# Refining a minibinder against a phosphatase-like domain

The starting design is a helical minibinder of 76 residues that rests its first and third helices on its target, the beta-lactamase hydrolase-like protein phosphatase-like domain-containing protein. All structures and changes in binding described here are computed, not measured in a laboratory.

Target sequence, possibly one domain of the protein: MDIRKIDDSISVAPQIAIEDVAEIARLGFRTLVANRPDQEESGQPAMADIEAAAKEQGLDWVYMPVESGNITDQDVERFAPMIRDAEKPVLAFCRSGTRCTVLWALSSARDHQPEEILSRARNAGYDITGLIPRLMQQAGKR

Starting binder: QREEEEEEERLERLFKLFMDFLKRKYRKHKKENPKKAKEFYRRVIEAIKKLRENNLSYKDFFKDMYRIVDEIIFDQ

Structure prediction before any mutation:
């Protein structure tokens, strides 16, 4: 299990296994978010099974899938309030962690400068420098 | 005036970071899909030319690039 910390409120990860959920709970996470569609790839754990494991451990579960290469402004508008209101800390996962990181970055653009957003993502292992134009657009929506 | 200068300096730093990103993507795309790299770079060069020649602000440059870059973040 490869947890990539962005800040004290949220970490991201590649696809987790069902058996990882118990350790996620033990590490102190309170909310588990799936940003990957169910059945996106052959051999992918079923989201229903991950959900069941999350509930058994007392974690809040959020299923908010987005398509790789098509994270819309509507997706960001849905993600932002969900993360704001979620019990922290949050672990979000997708295939590689990139979609989760992009959603976090775009939802954070109103509250943080792009340089800080890029730095936090980089420290978690994600180069989202290509997102700068969208980060600037999201900041301008204030 | 100081506030405008600080903002311009931040935008310039972001521009430099973004240009370094575009160079990395160009090198990768050139090796993997030369046709796509050629098309992408043409659009980017046109935007840079507008920035340099027409006093296009960094802010408006990034607005123009908004429509181009979604394709390359997730085309891995």
């Amino acid at each position: 299990m490869d947890i990539r910390k962005i800040d004290d409120s949220i970490s991201v990860a590649p696809q987790i296994a069902i058996e990882d959920v118990a350790e996620i709970a033990r590490l102190g996470f309170r909310t588990l978010v799936a940003n990957r569609p169910d059945q996106e790839e052959s051999g992918q754990p079923a989201m229903a099974d991950i959900e069941a494991a999350a509930k058994e451990q007392g974690l809040d579960w959020v299923y908010m899938p987005v398509e790789s290469g098509n994270i819309t402004d509507q997706d960001v508008e849905r993600f932002a309030p969900m993360i704001r209101d979620a019990e922290k800390p949050v672990l979000a996962f997708c295939r590689s962690g990139t979609r989760c990181t992009v959603l976090w970055a775009l939802s954070s653009a109103r509250d943080h400068q792009p340089e800080e957003i890029l730095s936090r993502a980089r420290n978690a292992g994600y180069d989202i420098t290509g997102l700068i134009p969208r980060l600037m657009q999201q900041a301008g929506k204030r | 005036q100081r506030e405008e200068e600080e903002e311009e300096e931040r935008l310039e730093r972001l521009f430099k970071l973004f240009m370094d990103f575009l160079k990395r993507k160009y090198r990768k795309h050139k090796k993997e899909n030369p046709k796509k790299a050629k098309e992408f770079y043409r659009r980017v060069i046109e935007a840079i030319k507008k920035l340099r020649e027409n006093n296009l602000s960094y802010k408006d440059f990034f607005k123009d690039m908004y429509r181009i870059v979604d394709e390359i973040i997730f085309d891995q």

Both helices converge on the target's stretch from Thr129 to Gln137. The binder's first helix brings Leu11, Leu14, Phe18 and Phe21 to it, and the third brings Phe62, Met65, Tyr66, Val69 and Ile73. Binder Phe74 reaches a neighbouring patch around target Gly69 and Thr98. Binder Arg13, Arg24 and Asp70 form salt bridges with target Glu115, Asp127 and Arg134, respectively. Each trial makes replacements in the reference, meaning the best binder so far.

1. Should we worry that Leu14Glu/Phe62Tyr might wreck binding? Yes, binding is predicted to worsen greatly. In the reference, Leu14 touches target Pro114, Glu115 and Ile132, while Phe62 lies against target Ile132, Pro133 and Met136. The variant cannot be placed reliably. A negative charge beside Glu115 and a hydroxyl on a nonpolar patch are both plausible costs.

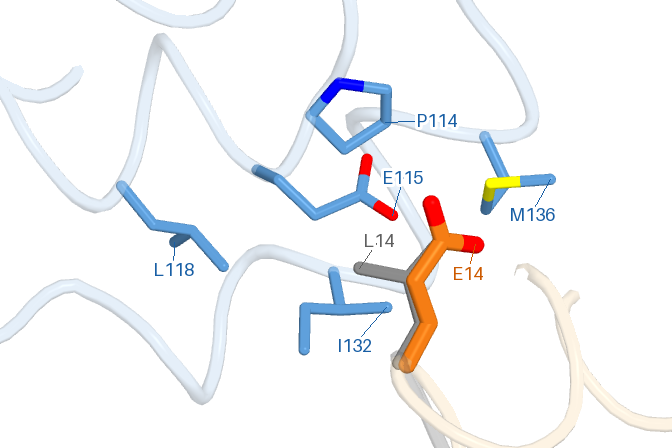
Leu14Glu laid onto the earlier pose, with the old side chain gray, the new one orange and target Pro114, Glu115, Leu118, Ile132 and Met136 blue. Each close-up shows one of several predicted models, with close polar atoms joined by dashes; the discussion ignores those that don't recur across predictions.

2. How does Leu14Glu/Phe62Ile affect recognition of the target? Predicted recognition suffers badly, again without a dependable pose. Position 62 stays nonpolar this time, so suspicion falls on the shared glutamate near target Glu115 and Ile132, although it is not tested alone.

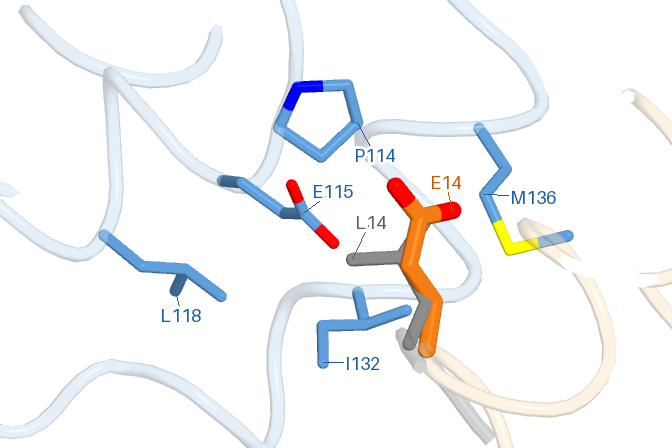
Leu14Glu beside target Pro114, Glu115, Ile132 and Met136.

3. Would a Phe21Trp/Gln76Trp variant lose its grip? No, its grip is expected to tighten. Trp21 covers target Thr129 and Gly130 as phenylalanine does, while terminal position 76 makes no lasting contact before or after. The broader ring may cover the backbone around the glycine better, but neither replacement is isolated. Binder Asp70 gains contact with target Gly69, and some contacts lapse, including binder Arg13's salt bridge. This variant becomes the reference.

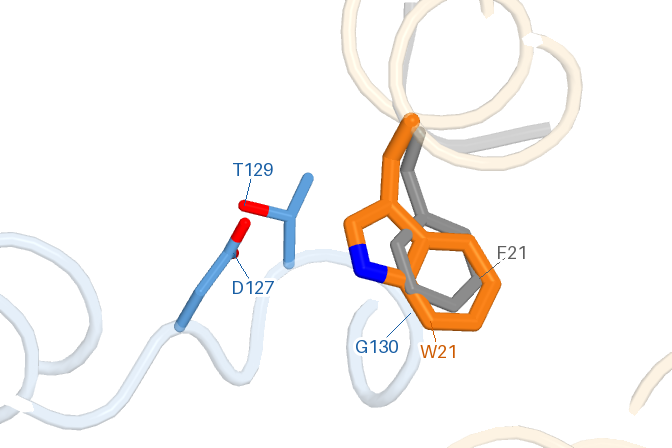
Phe21Trp with target Asp127, Thr129 and Gly130.

4. How should we characterise Glu7Gln/Phe18Asn? As unfavourable: predicted binding suffers, and the pose is uncertain. In the reference, Glu7 only grazes target Met136, whereas Phe18 sits on target Gly130 and Pro133. Exchanging that central ring for a small polar amide is the likelier cause.

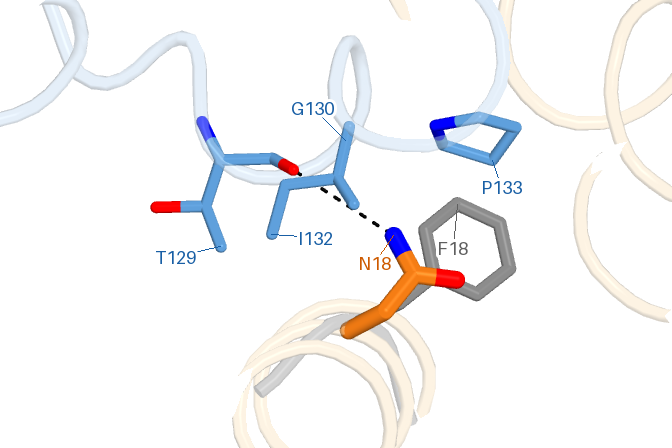
Phe18Asn with target Thr129, Gly130, Ile132 and Pro133.

5. Is Arg10His/Phe74Gln a threat to binding? No, it seems to leave predicted binding alone. His10 keeps the hydrogen bond to target Gln113 and adds one to Glu115. Gln74 gives up the ring's packing against target Ser68, Gly69, Ile71, Thr98 and Arg99, and merely brushes the surface. Gains and losses may cancel, and the reference stays.

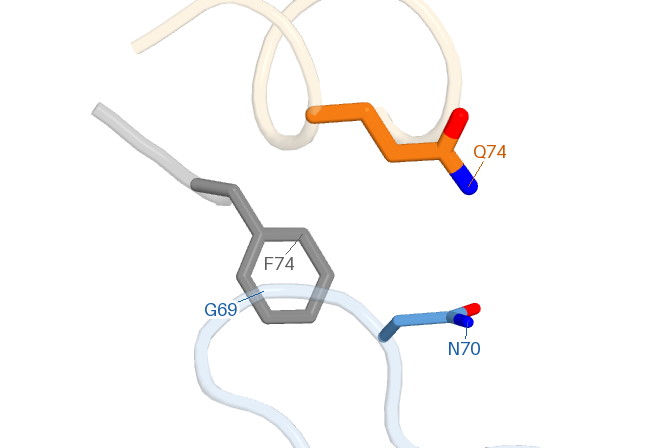
Phe74Gln near target Gly69 and Asn70, with the old binder laid onto the new pose.

6. What does Tyr66Phe/Phe74Trp do to recognition? Modelled recognition looks essentially the same. Phe66 loses the hydrogen bond to target Asp73 but still lies against Arg134 and Gln137, and Trp74 retains packing only with target Gly69. Neither the hydroxyl nor the exact fit of Phe74 appears essential. Neither replacement is kept.

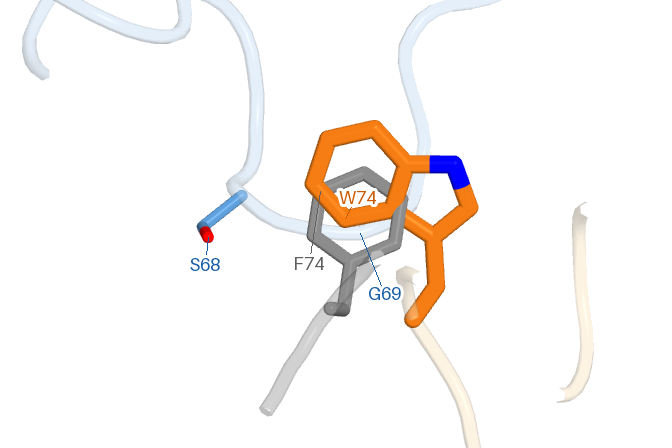
Phe74Trp near target Ser68 and Gly69, with the old binder laid onto the new pose.

7. Would Phe18Leu/Ile73Phe loosen the binder's hold? No, its predicted grip stays about the same. Leu18 keeps target Pro133 but lets go of Gly130. Phe73 keeps target Gly130 and trades Leu131 for Thr98, Val102 and Ile128, while binder Tyr66 loses its hydrogen bond. The wider reach brings no net gain in this pairing, so the reference stands.

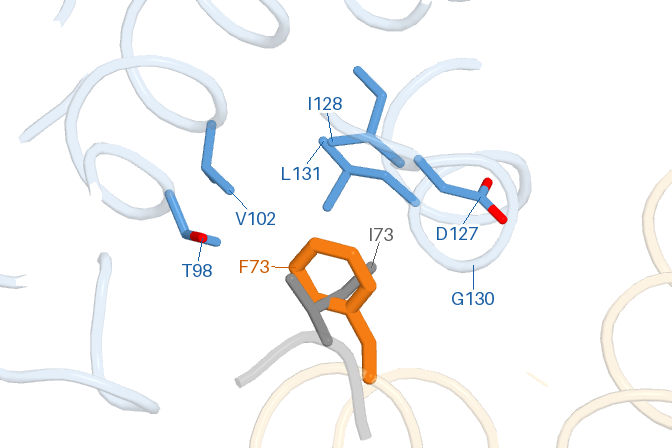
Ile73Phe with target Thr98, Val102, Ile128, Gly130 and Leu131.

8. What is the effect of Trp21Thr/Phe62Val? Strongly unfavourable: computed binding falls sharply, and no trustworthy pose emerges. The rings that cover target Thr129, Gly130, Ile132 and Pro133 give way to short, beta-branched side chains. These probably cover less surface, and they are also less suited to helices.

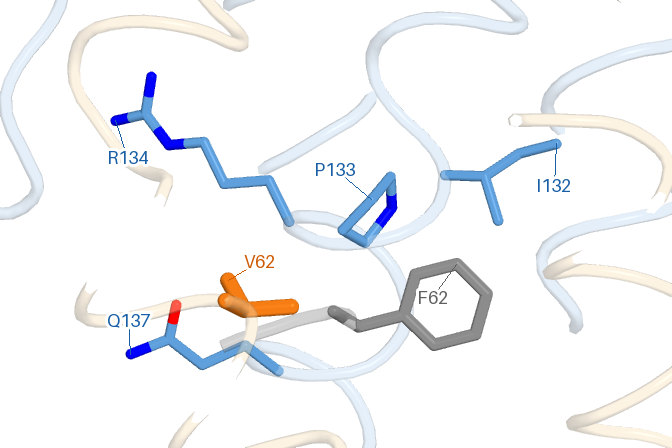
Phe62Val with target Ile132, Pro133, Arg134 and Gln137.

9. Is there reason to worry about Arg10Trp/Leu14Trp/Leu17His? Yes, binding is predicted to worsen. Trp10 exchanges a hydrogen bond to target Gln113 for packing against Pro114, Ile132 and Met136. Trp14 reaches target Leu118 instead of Met136, and position 17 stays marginal. Meanwhile binder Phe18 and Met65 lose target Pro133, and binder Phe62 loses target Ile132, suggesting that the added bulk disturbs the central fit.

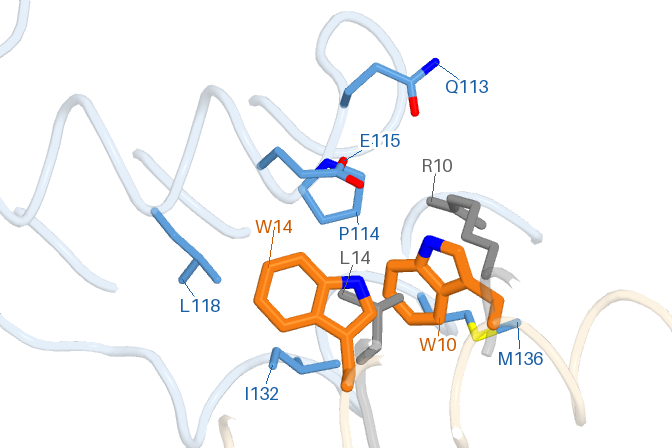
Leu14Trp and Arg10Trp with target Gln113, Pro114, Glu115, Leu118, Ile132 and Met136.

10. How well does a Phe18Asn/Arg24Gln variant recognise the target? Predicted recognition suffers severely, and the binder has no reliable placement. The replacements remove both the ring over target Gly130 and Pro133 and the charge that pairs with target Asp127. Losing that salt bridge may compound the cost of a polar residue at position 18.

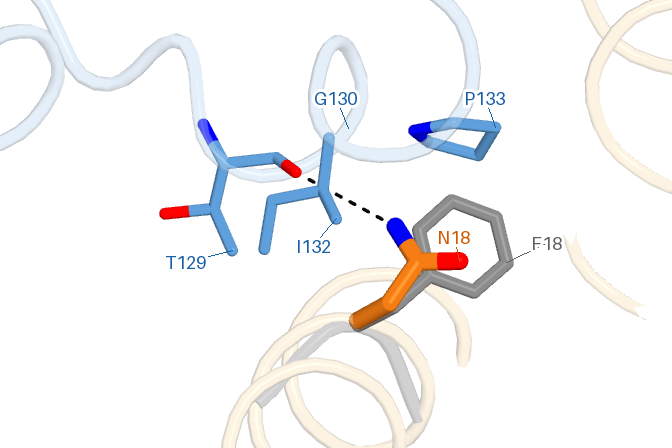
Phe18Asn beside target Thr129, Gly130, Ile132 and Pro133.

11. If Leu14Asn/Asp70Asn were made, would it lose grip? Yes, its grip is expected to loosen. Asn14 keeps target Ile132 but loses Glu115 and Met136. The binder's neutral Asn70 cannot form the salt bridge to target Arg134 and only skims that region. Either loss could contribute.

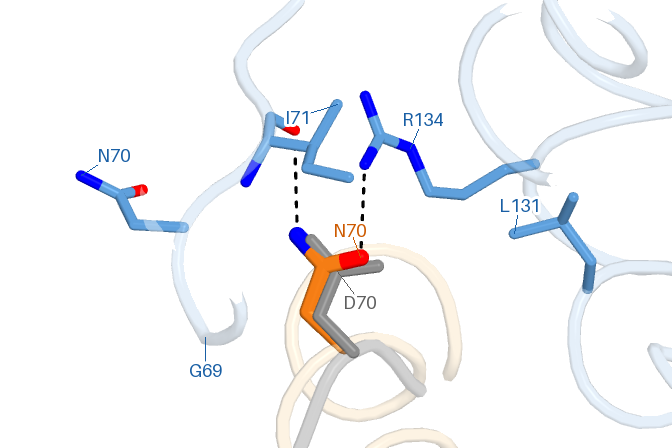
Asp70Asn with target Gly69, Asn70, Ile71, Leu131 and Arg134.

12. How would you characterise Leu14Tyr/Trp21Pro/Ile73Val? It is highly unfavourable for predicted binding, with no credible pose to inspect. Proline removes the ring over target Thr129 and Gly130 and probably disrupts the first helix. Tyrosine may also crowd the site near target Ile132, and valine offers less reach toward target Leu131.

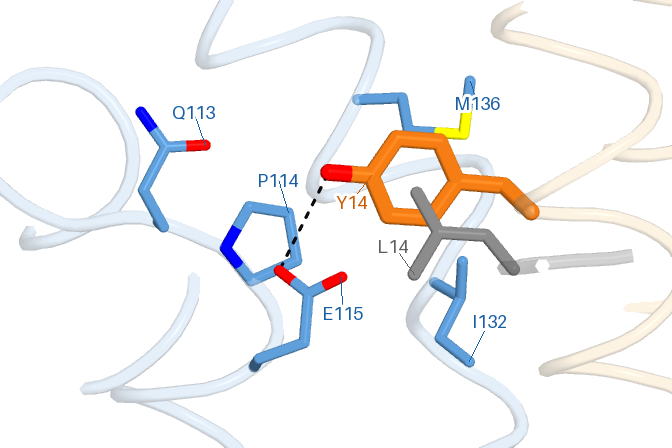
Leu14Tyr with target Gln113, Pro114, Glu115, Ile132 and Met136.

13. Might Glu7Tyr/Phe74Ser damage binding? Yes, modelled binding worsens. Position 7 still only grazes target Met136, while Ser74 leaves the patch around target Gly69 and Thr98 altogether. Lost packing may matter, but glutamine sheds much of it in trial 5 without a net penalty, so the accompanying replacements may matter too.

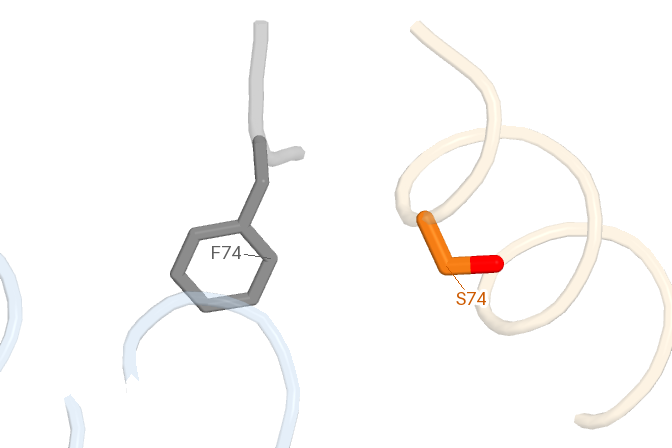
Phe74Ser, with the old binder laid onto the new pose and no target residue close enough to draw.

14. What happens to recognition with Phe18Asn/Ile73Tyr? It is predicted to suffer greatly, and the pose is unresolved. Both original side chains lie against target Gly130. Since a ring at position 73 is tolerated in trial 7, asparagine is again the main suspect, though the tyrosine hydroxyl may add a cost.

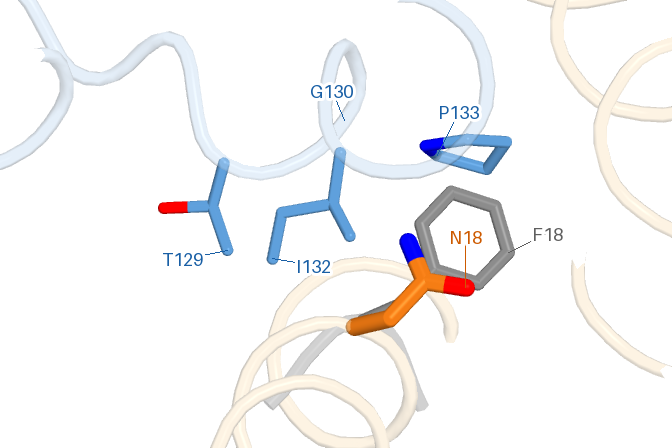
Phe18Asn near target Thr129, Gly130, Ile132 and Pro133.

15. Would Arg13Met/Phe62Leu cost the binder some grip? Yes, its computed grip loosens. Met13 drops a glancing contact with target Glu115. Leu62 keeps target Ile132 but trades Pro133 for Met136, and binder Phe74 loses target Thr98. A flat ring may suit the proline better than leucine does, although the lost positive charge could also count.

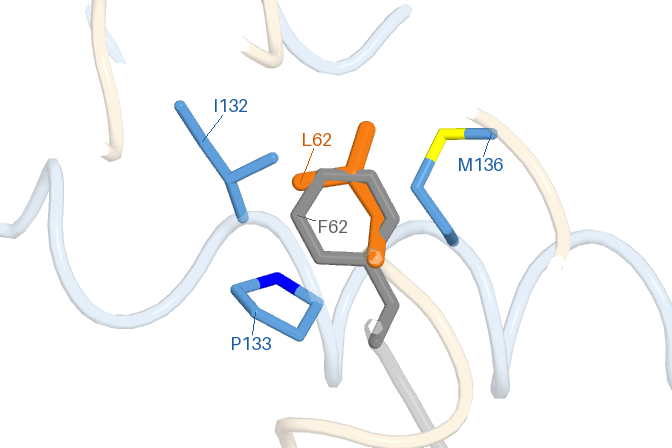
Phe62Leu with target Ile132, Pro133 and Met136.

16. What effect does Arg10His/Phe18Gln have? An unfavourable one: predicted binding suffers. His10 hydrogen-bonds to target Glu115 in place of Gln113, and Gln18 keeps target Pro133 but loses Gly130. The pose shifts, and binder Asp70 loses its salt bridge. Because His10 is tolerated in trial 5, polarity at position 18 is the likelier problem.

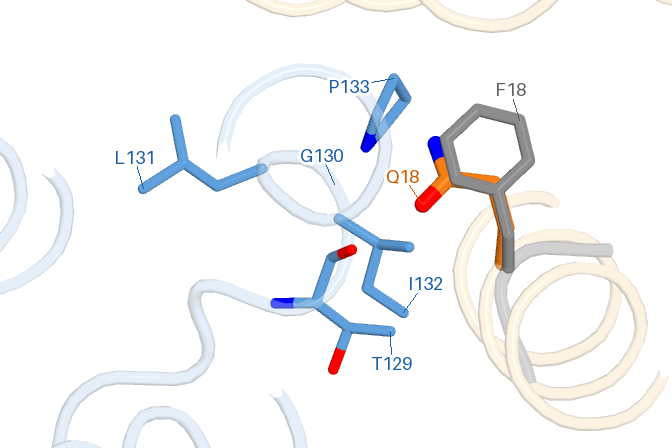
Phe18Gln with target Thr129, Gly130, Leu131, Ile132 and Pro133.

17. Should Phe18Asn/Val69Leu concern us? Yes, binding is predicted to be far weaker, with no convincing pose. In the reference, Val69 nestles against target Gly130, Leu131 and Pro133, sharing the surface used by binder Phe18. A larger leucine may crowd that spot just as asparagine removes its nonpolar cover.

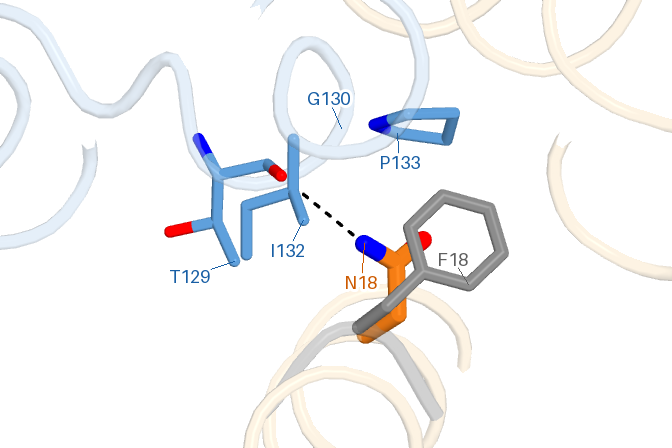
Phe18Asn alongside target Thr129, Gly130, Ile132 and Pro133.

18. How does Phe18Leu/Leu51Val change recognition? Predicted recognition improves greatly. Leu18 touches target Gly130 and Pro133 as the ring does, and position 51, on the second helix, has no persistent target contact in either form. Binder Phe74 gains target Val102, while binder Ile73 loses target Gly130. These contacts do not explain so large a gain, and with trial 7 neutral, Leu18 cannot take sole credit. Both replacements enter the reference.

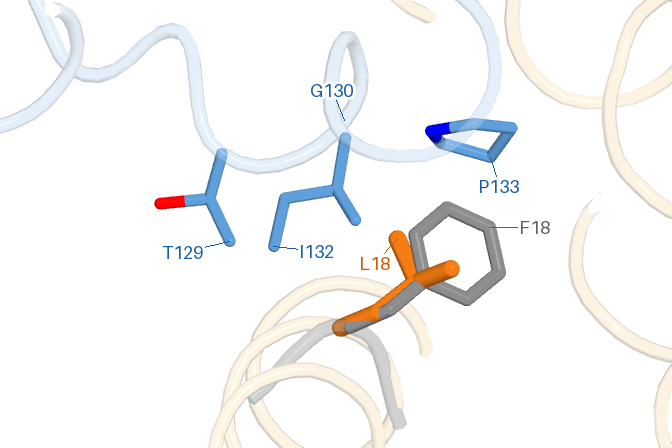
Phe18Leu with target Thr129, Gly130, Ile132 and Pro133.

19. Would a Tyr66Glu/Val69Ala/Trp76Pro variant lose grip? No, its grip is predicted to tighten. Glu66 stays against target Arg134 and Gln137 but loses Pro133 and the hydrogen bond to Asp73. Ala69 keeps target Gly130 but not Pro133, and Pro76 brushes target Arg95. Binder Arg67 now leans on target Arg134, whose salt bridge with binder Asp70 disappears. Glutamate may suit the nearby positive charge, but no replacement is isolated. All three are kept.

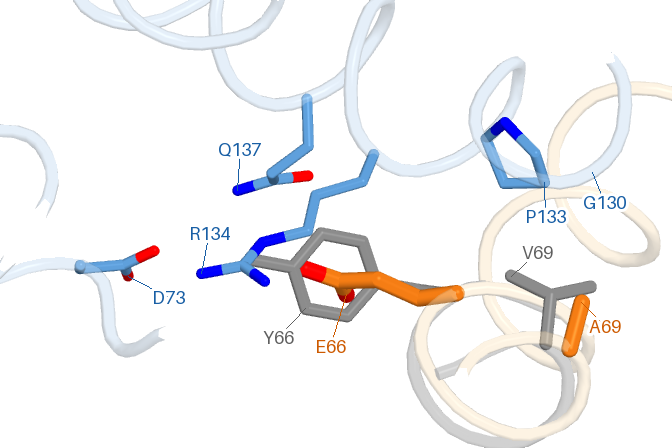
Tyr66Glu and Val69Ala with target Asp73, Gly130, Pro133, Arg134 and Gln137.

The best design is that of trial 19, which differs from the start by Phe18Leu/Phe21Trp/Leu51Val/Tyr66Glu/Val69Ala/Gln76Pro. Its predicted binding is far better than the starting design's, and its interface is modelled with confidence.

Final binder: QREEEEEEERLERLFKLLMDWLKRKYRKHKKENPKKAKEFYRRVIEAIKKVRENNLSYKDFFKDMERIADEIIFDP

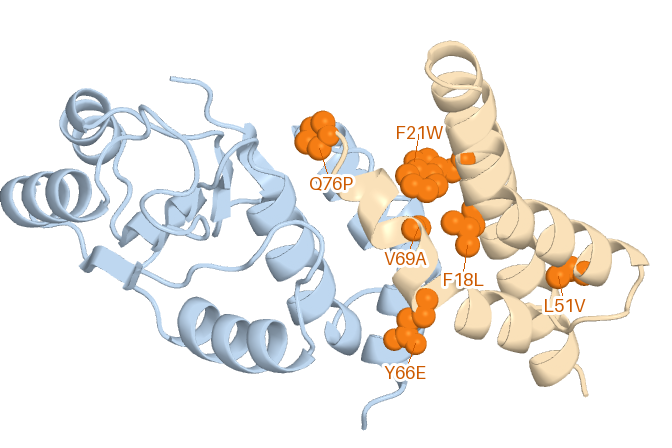
The final complex, with the target pale blue, the binder pale orange and side chains that differ from the start as orange spheres.

The predictions favour a binder that lays well-fitted nonpolar side chains over target Gly130, Ile132, Pro133 and Met136. On the binder's first helix, that means leucine at 14, leucine or phenylalanine at 18, and a ring at 21, where the final tryptophan also hydrogen-bonds to target Asp127. On the third helix, it means phenylalanine at 62, supported by Met65, a small nonpolar residue at 69 and a larger one at 73.

The edges allow more variety. Binder position 66 accepts a ring or glutamate in the combinations tried, and binder Arg67 ends up in a salt bridge with target Asp73. Phenylalanine at 74 covers the neighbouring patch most fully, though glutamine and tryptophan appear in neutral variants. Since replacements always come in groups, the warnings are inferences: the predictions disfavour polar or charged residues at 14, polar amides at 18, bulky rings at 14, smaller side chains at 21 and 62, and proline within the first helix.